Tuning a nanobody against a Terrabacteria monooxygenase

The chemical problem at this site is how to cover a surface that mixes oily and charged side chains across helix, strand and loop. Burying methionines is usually favorable, but any polar group that loses its water needs a new partner. The target is a monooxygenase from the Terrabacteria group, possibly just one domain of it, and the binder is a nanobody (VHH).

Target sequence: MSNNVELEKGFNNKCGVTLSDSVEGRVIADIMREKPDVVVTLFPALIRIDGVGKLEFLMEEISEELGRDFDPYSFQVEMSTHYGRMIMLDDKILLFADPEEAMQYIL

Starting nanobody: QVQLVESGGGLVQAGGSLRLSCAASGFTDSIDFYLWFRRAPGKEREFVAAILVSSGRPFYTDSVKGRFTISRDHAKNTVSLQMNSLRPEDTAVYYCATMYENRIGLYWGQGTRVTVSA

Predicted starting complex, target first:
């Protein structure tokens, strides 16, 4: 079998984060597993969230579910690693598989 | 250890040309973009130009199109900004930057000063 067959763009177009298995991490995962093209995987002590193309973490949604204010700094505390191009805004964190999409947010 | 080192800044008269260079070291093949930004006195840092490493496709802010050219020397991991038809409003500190996977936002160089006299 040859792995050099041309693949669909979405097949190579992923991004993701690894979060602590904390109250905050579990809330984020619960929100995100309901989003299209998002896969949540549970490991011992860690939560992996993988998406196709883009992941969008809205601080307002997370804050509402937690019942308290949650900001991008709080998100960084939960995140041990990521893959993709991450942009931090005041009200959300964006993660892009495509660097050209990420670039649009830093122009 | 990653580094970006800019060079080529200086004083030039309006209508003149200047070539900036940015040498990258310690980076892997995961660099997505090389970018140039500039900061004029009393202003916010603004985008000038970028080059997508995978394709060589350039991007420019409107005020520099046709005057500035970004290019990359793949063998030397350097990016250059050729600045022609310079104007006094191009006076700024010019910063090289990279976008690469596993970094939040951009990695910034220290900048090189360009002064364009009337």
């Amino acid at each position: 079998m040859s792995n050099n067959v041309e693949l669909e763009k979405g097949f190579n177009n992923k991004c993701g984060v690894t979060l602590s298995d904390s109250v905050e991490g579990r809330v984020i995962a619960d929100i995100m597993r309901e989003k299209p093209d998002v896969v949540v995987t549970l490991f011992p002590a860690l939560i992996r969230i993988d998406g196709v193309g883009k992941l969008e973490f809205l601080m307002e949604e997370i804050s509402e579910e937690l019942g308290r204010d949650f900001d991008p700094y709080s998100f960084q505390v939960e995140m041990s690693t990521h893959y993709g191009r991450m942009i931090m805004l005041d009200d959300k964190i964006l993660l892009f598989a495509d660097p050209e999409e990420a670039m649009q947010y830093i122009l | 250890q990653v580094q970006l080192v800019e060079s080529g800044g200086g004083l030039v008269q309006a209508g003149g040309s200047l070539r900036l260079s940015c040498a990258a070291s310690g980076f892997t093949d995961s660099i997505d973009f090389y970018l140039w930004f500039r900061r004029a006195p009393g202003k916010e840092r603004e985008f000038v130009a970028a080059i997508l490493v995978s394709s060589g496709r350039p991007f420019y802010t409107d005020s520099v199109k046709g005057r500035f050219t970004i290019s990359r020397d793949h063998a030397k991991n350097t990016v250059s900004l050729q600045m022609n038809s310079l104007r006094p409003e191009d006076t700024a500190v010019y910063y090289c930057a990279t976008m690469y996977e596993n970094r939040i936002g951009l990695y910034w160089g220290q900048g090189t000063r360009v002064t364009v006299s009337a």

All structures and outcomes here are computed predictions, and none comes from an assay. Residues are numbered sequentially along each chain, not by an antibody scheme. Each step is made on the working design, meaning the best so far, and is compared with it.

In the starting model, the nanobody's CDR1 and CDR2 loops cover the target helix carrying P99, E100 and M103, while CDR3 lies along the target strand around R85 and M86. Salt bridges join binder D32 to target R85 and binder R57 to target E100.

1. I104V, in CDR3, ranks worse. The isoleucine rests against target Q76, M86 and M88, and with valine the complex cannot be placed reliably. Valine keeps the branch next to the backbone but is one carbon shorter, so it may not reach far enough into this patch.

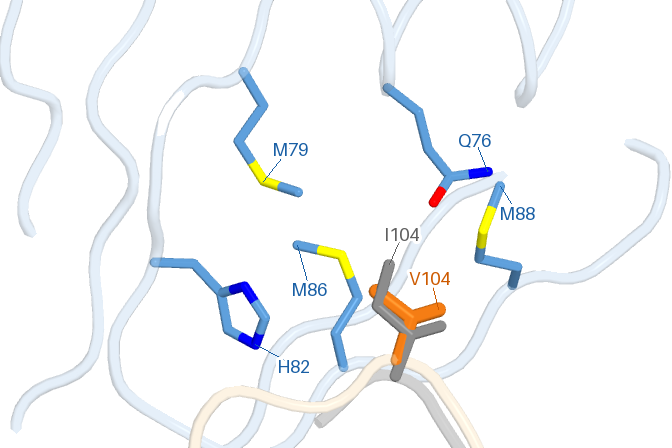
I104V near target Q76, M86 and M88, with the old side chain in gray, the new one in orange and target residues in blue. The close-ups each come from a single predicted structure, whose polar contacts are dashed; a bond that most other predictions lack is treated as absent in the text.

2. E101V is predicted to be deleterious. This CDR3 glutamate lies against target Y83, G84 and R85 and hydrogen bonds to the G84 backbone. The variant has no dependable binding geometry. A short, branched, nonpolar side chain is plausibly a poor substitute for a long, flexible, polar one here.

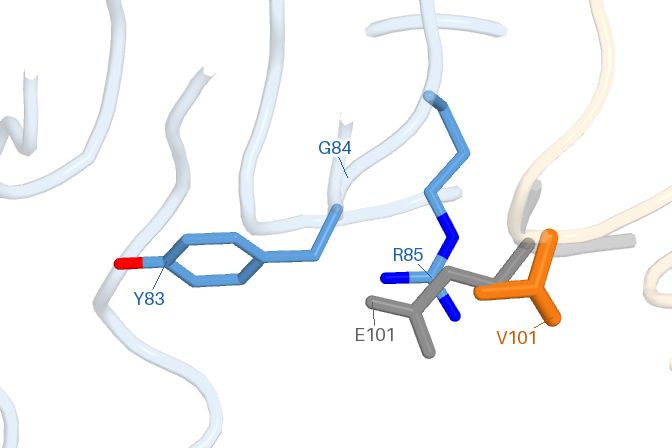
E101V beside target Y83, G84 and R85.

3. D32S/L52V ranks below the working design. Binder D32 in CDR1 pairs with target R85 and touches P99, while binder L52 in CDR2 leans on target E100. Serine gives up the charge and valine shortens the reach. Either could be responsible, and the variant's placement is too uncertain to separate them.

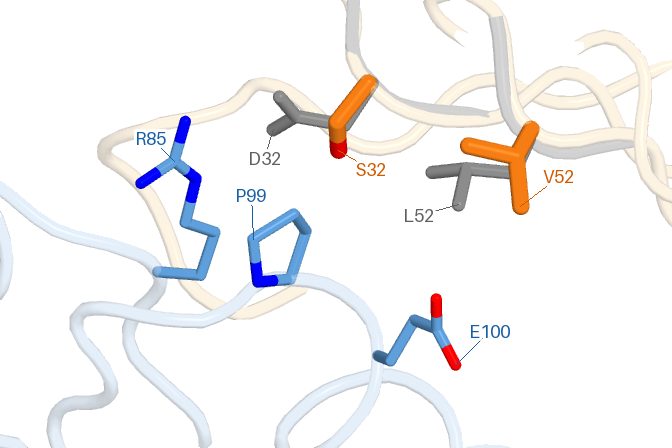
D32S/L52V laid onto the earlier design's pose, with target R85, P99 and E100.

4. G105K also ranks worse. The backbone of this CDR3 glycine hydrogen bonds to the backbone of target M86, and no clear bound arrangement emerges with lysine. Such pairing brings two chains close together, which may leave little room for a long side chain.

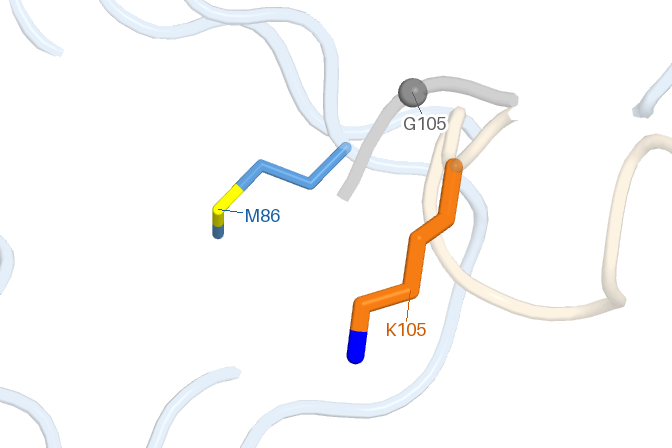
G105K overlaid on the earlier design's pose, next to target M86.

5. For F59I/N102L, the predicted effect is deleterious. Binder F59 in CDR2 sits against target M103, whereas binder N102 in CDR3 only grazes target H82, Y83 and G84. Aromatic rings make good partners for methionine, so losing the ring could matter, as could losing the polar amide. The variant's model is too doubtful to say which.

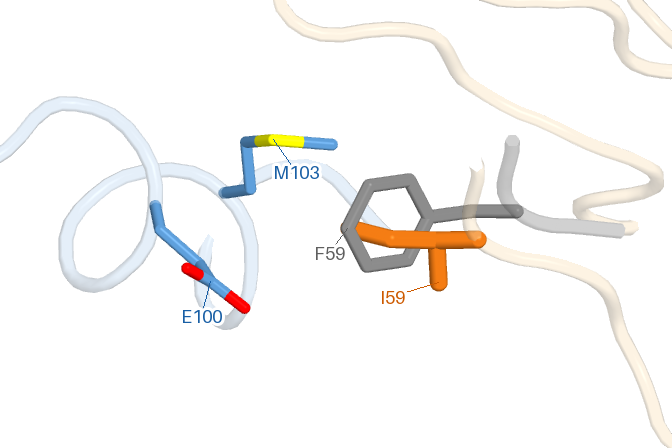
F59I with target E100 and M103.

6. I104Y ranks worse than the working design. The isoleucine's fit against target Q76, M86 and M88 gives way to an unsettled complex. Since both a smaller and a larger residue lose ground, this spot seems to select for shape.

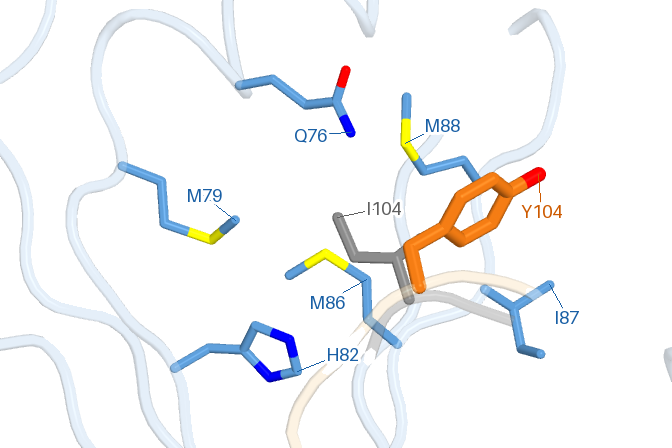
I104Y among target Q76, M79, H82, M86 and M88.

7. F33Y, in CDR1, is predicted to be deleterious. The phenylalanine covers target P99, E100 and M103. Tyrosine adds only a hydroxyl, which could be costly to bury without a partner, though there is no trustworthy model of the variant to confirm that. The starting sequence remains the working design.

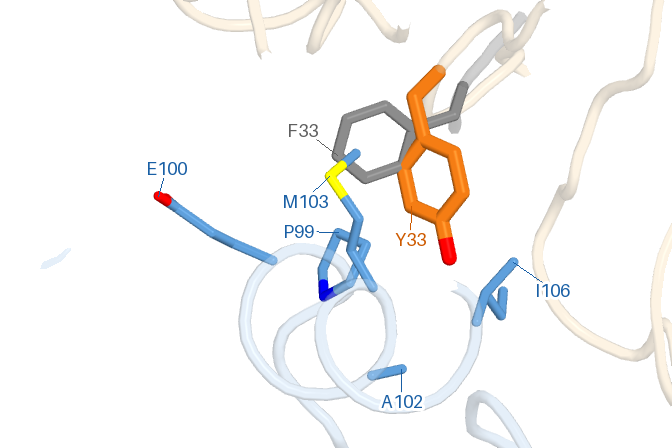
F33Y near target P99, E100, M103 and I106.

8. R103G ranks far better and is carried forward. The CDR3 arginine only brushes target H82, but the glycine uses its backbone to hydrogen bond with H82 and with the backbone of target M86. Neighboring binder N102 gains backbone hydrogen bonds to target H82 and G84 and settles against Y83. Some packing is lost, from binder F47 and A50 on target M103 and from binder E101 on target Y83. Removing the side chain probably lets the loop bend closer to the strand and pair with it.

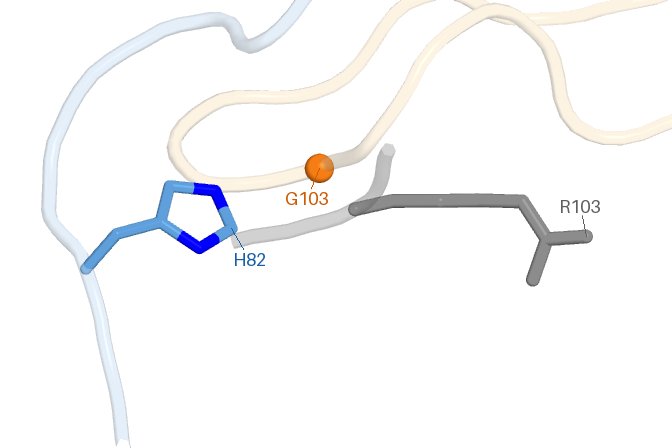
R103G beside target H82.

9. L106P is predicted to be strongly deleterious. The CDR3 leucine makes a hydrophobic contact with target I106, and the proline variant cannot be positioned with confidence. Proline is shorter, restricts the backbone and lacks an amide hydrogen, so it may disturb both that contact and the adjacent backbone pairing.

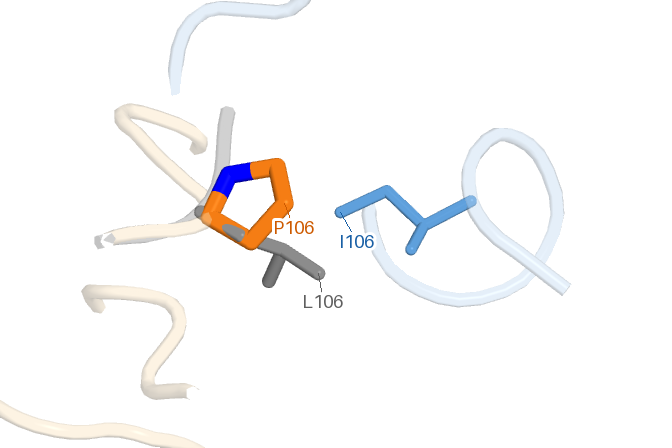
L106P superimposed on the earlier design's pose, with target I106.

10. I104L ranks far worse. In the working design the isoleucine nestles against target H82, M86 and M88, while leucine leaves the binding mode unresolved. The two have the same atoms and differ in where they branch. Together with the valine and tyrosine results, this suggests that both length and branching matter.

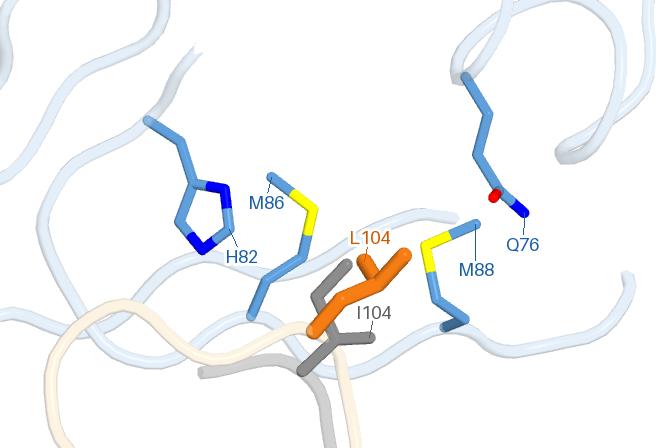
I104L with target Q76, H82, M86 and M88.

11. With D32Y, the design ranks far worse. The aspartate forms the salt bridge to target R85 and contacts P99, and no reliable complex is obtained with tyrosine. Both replacements tried here remove the negative charge, which fits a role for the salt bridge, although the ring's bulk could also hurt.

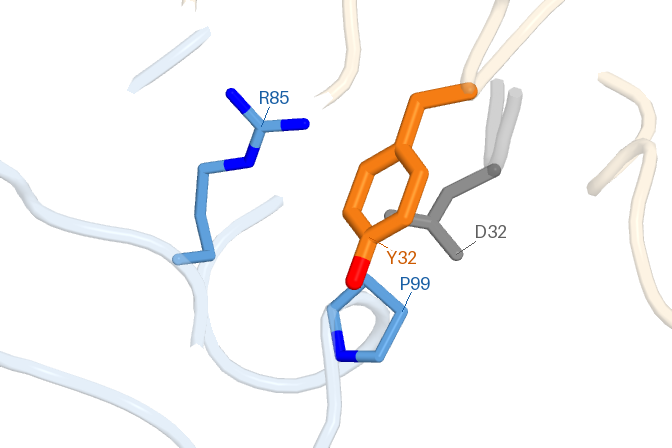
D32Y near target R85 and P99.

12. Y100L is predicted to be beneficial and joins the working design. Old and new CDR3 residues alike make only glancing contact with target R85. Elsewhere, binder A50 regains target M103 and the backbone of binder E101 gains a hydrogen bond to target R85. Binder M99 loses target P99, and binder N102 loses its backbone pairing with target G84. The direct contacts do not explain the gain, which may come from a shift in the loop.

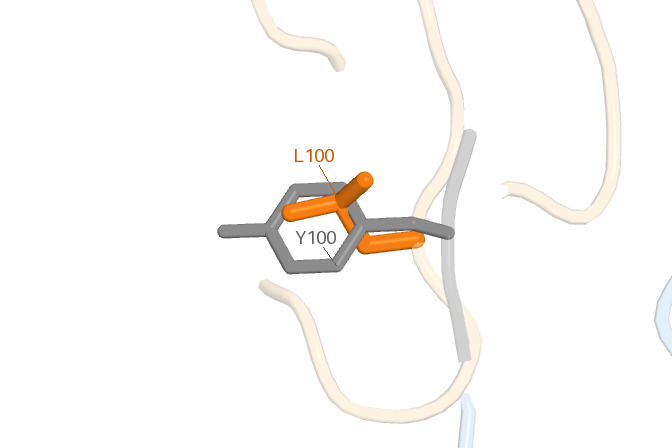
Y100L, with no target residue close enough to be drawn.

13. L106F ranks far worse. Phenylalanine still meets target I106, as leucine does, but binder M99 loses its own contact with that residue. Binder F33 also loses target E100, while binder L52 picks up target P99. The larger ring may keep its place at its neighbors' expense, so a preserved contact is no guarantee of a preserved fit.

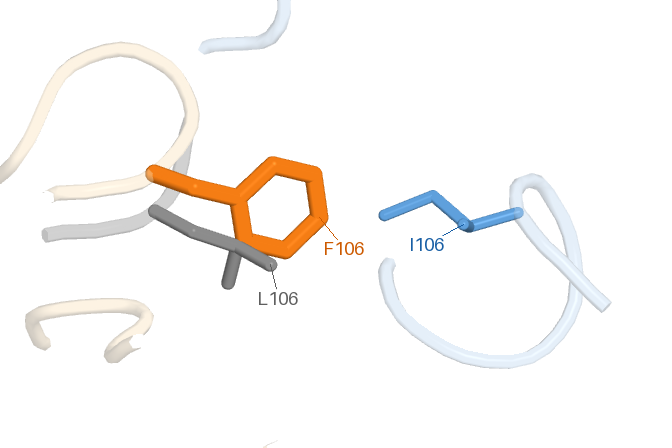
L106F beside target I106.

14. M99G/E101R ranks better, and both CDR3 changes are kept. The methionine touches target R85, A102, M103 and I106, whereas glycine has no consistent contact. Arginine retains the glutamate's packing and backbone hydrogen bond with target R85, despite bringing two positive charges together. Binder F33 trades target P99 and E100 for I106, and binder L52 gains target M103. Removing the methionine may let these neighbors repack, and arginine, unlike the earlier valine, is long and flexible. Neither change is tested alone, so the credit belongs to the pair.

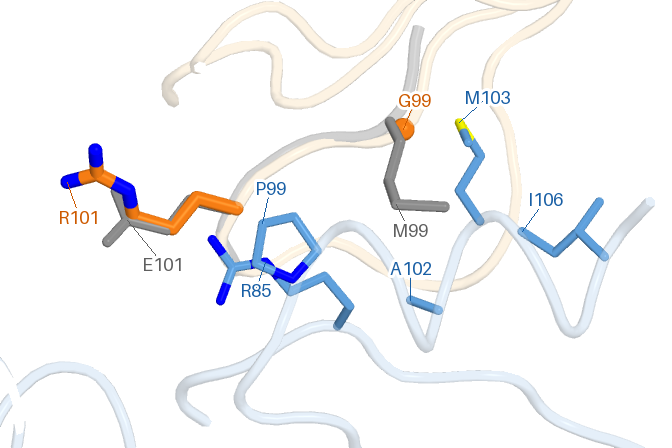
M99G/E101R with target R85, P99, A102, M103 and I106.

15. The prediction for G103W is strongly deleterious. The glycine's backbone hydrogen bonds to target H82 and M86 disappear, and tryptophan merely skims target H82, G84, R85 and M86. As with the original arginine, a large side chain appears to hold the loop away from the strand.

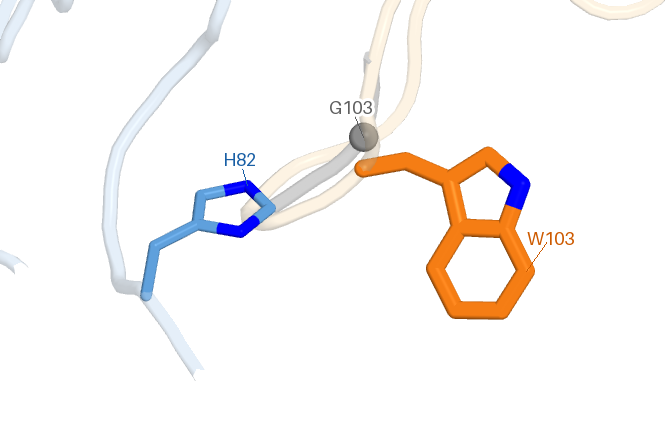
G103W next to target H82.

16. L35A/L106M ranks far worse. Binder L35 in CDR1 contacts target M103 and binder L106 contacts target I106, but the variant finds no well-defined placement. Alanine could leave a gap, and flexible methionine may fit less snugly than leucine. Their effects cannot be separated.

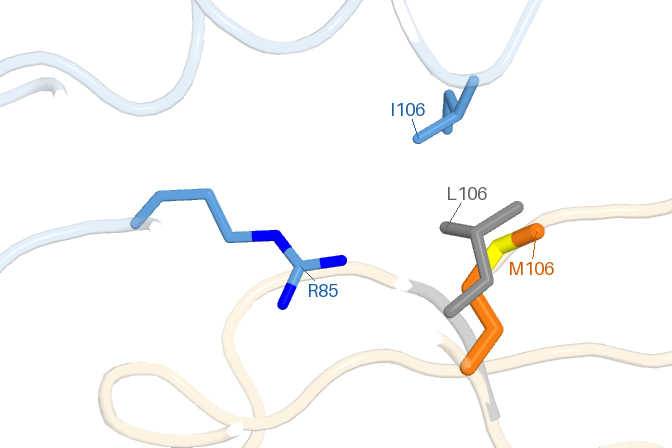
L106M near target R85 and I106.

The best design overall is the one from step 14. It carries M99G/Y100L/E101R/R103G, all in CDR3, ranks far better than the start and has a confidently predicted interface.

Final nanobody: QVQLVESGGGLVQAGGSLRLSCAASGFTDSIDFYLWFRRAPGKEREFVAAILVSSGRPFYTDSVKGRFTISRDHAKNTVSLQMNSLRPEDTAVYYCATGLRNGIGLYWGQGTRVTVSA

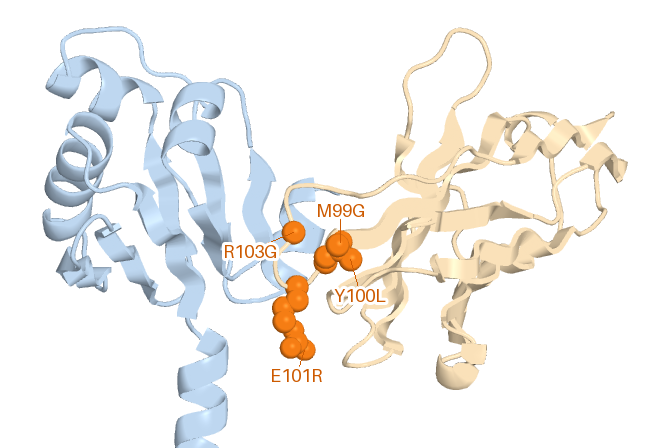
The whole final complex, with the target in pale blue, the binder in pale orange and side chains that differ from the start as orange spheres.

Along the target strand, the predictions favor a CDR3 that comes close enough to bond through its backbone. That means glycine at binder positions 103 and 105, both paired with target M86, with binder N102 hydrogen bonding to target H82 and G84. The hydrophobic residues alongside need particular shapes: isoleucine at binder 104 against target H82, M86 and M88, and leucine at binder 106 against target I106. Earlier in the loop, leucine is preferred to tyrosine at 100, and glycine at 99 with arginine at 101 is favored as a pair.

On the helix, the favored model surrounds target M103 with nonpolar binder residues F33, L35, A50, L52 and F59, while framework F47 covers target L107. It also keeps an acid at binder 32 for target R85 and a base at binder 57 for target E100, although position 57 is never varied. The predictions argue against bulk at binder 103 or 105, loss of the charge at 32, a hydroxyl on the ring at 33, valine at 101, and even conservative-looking hydrophobic swaps at 104 or 106.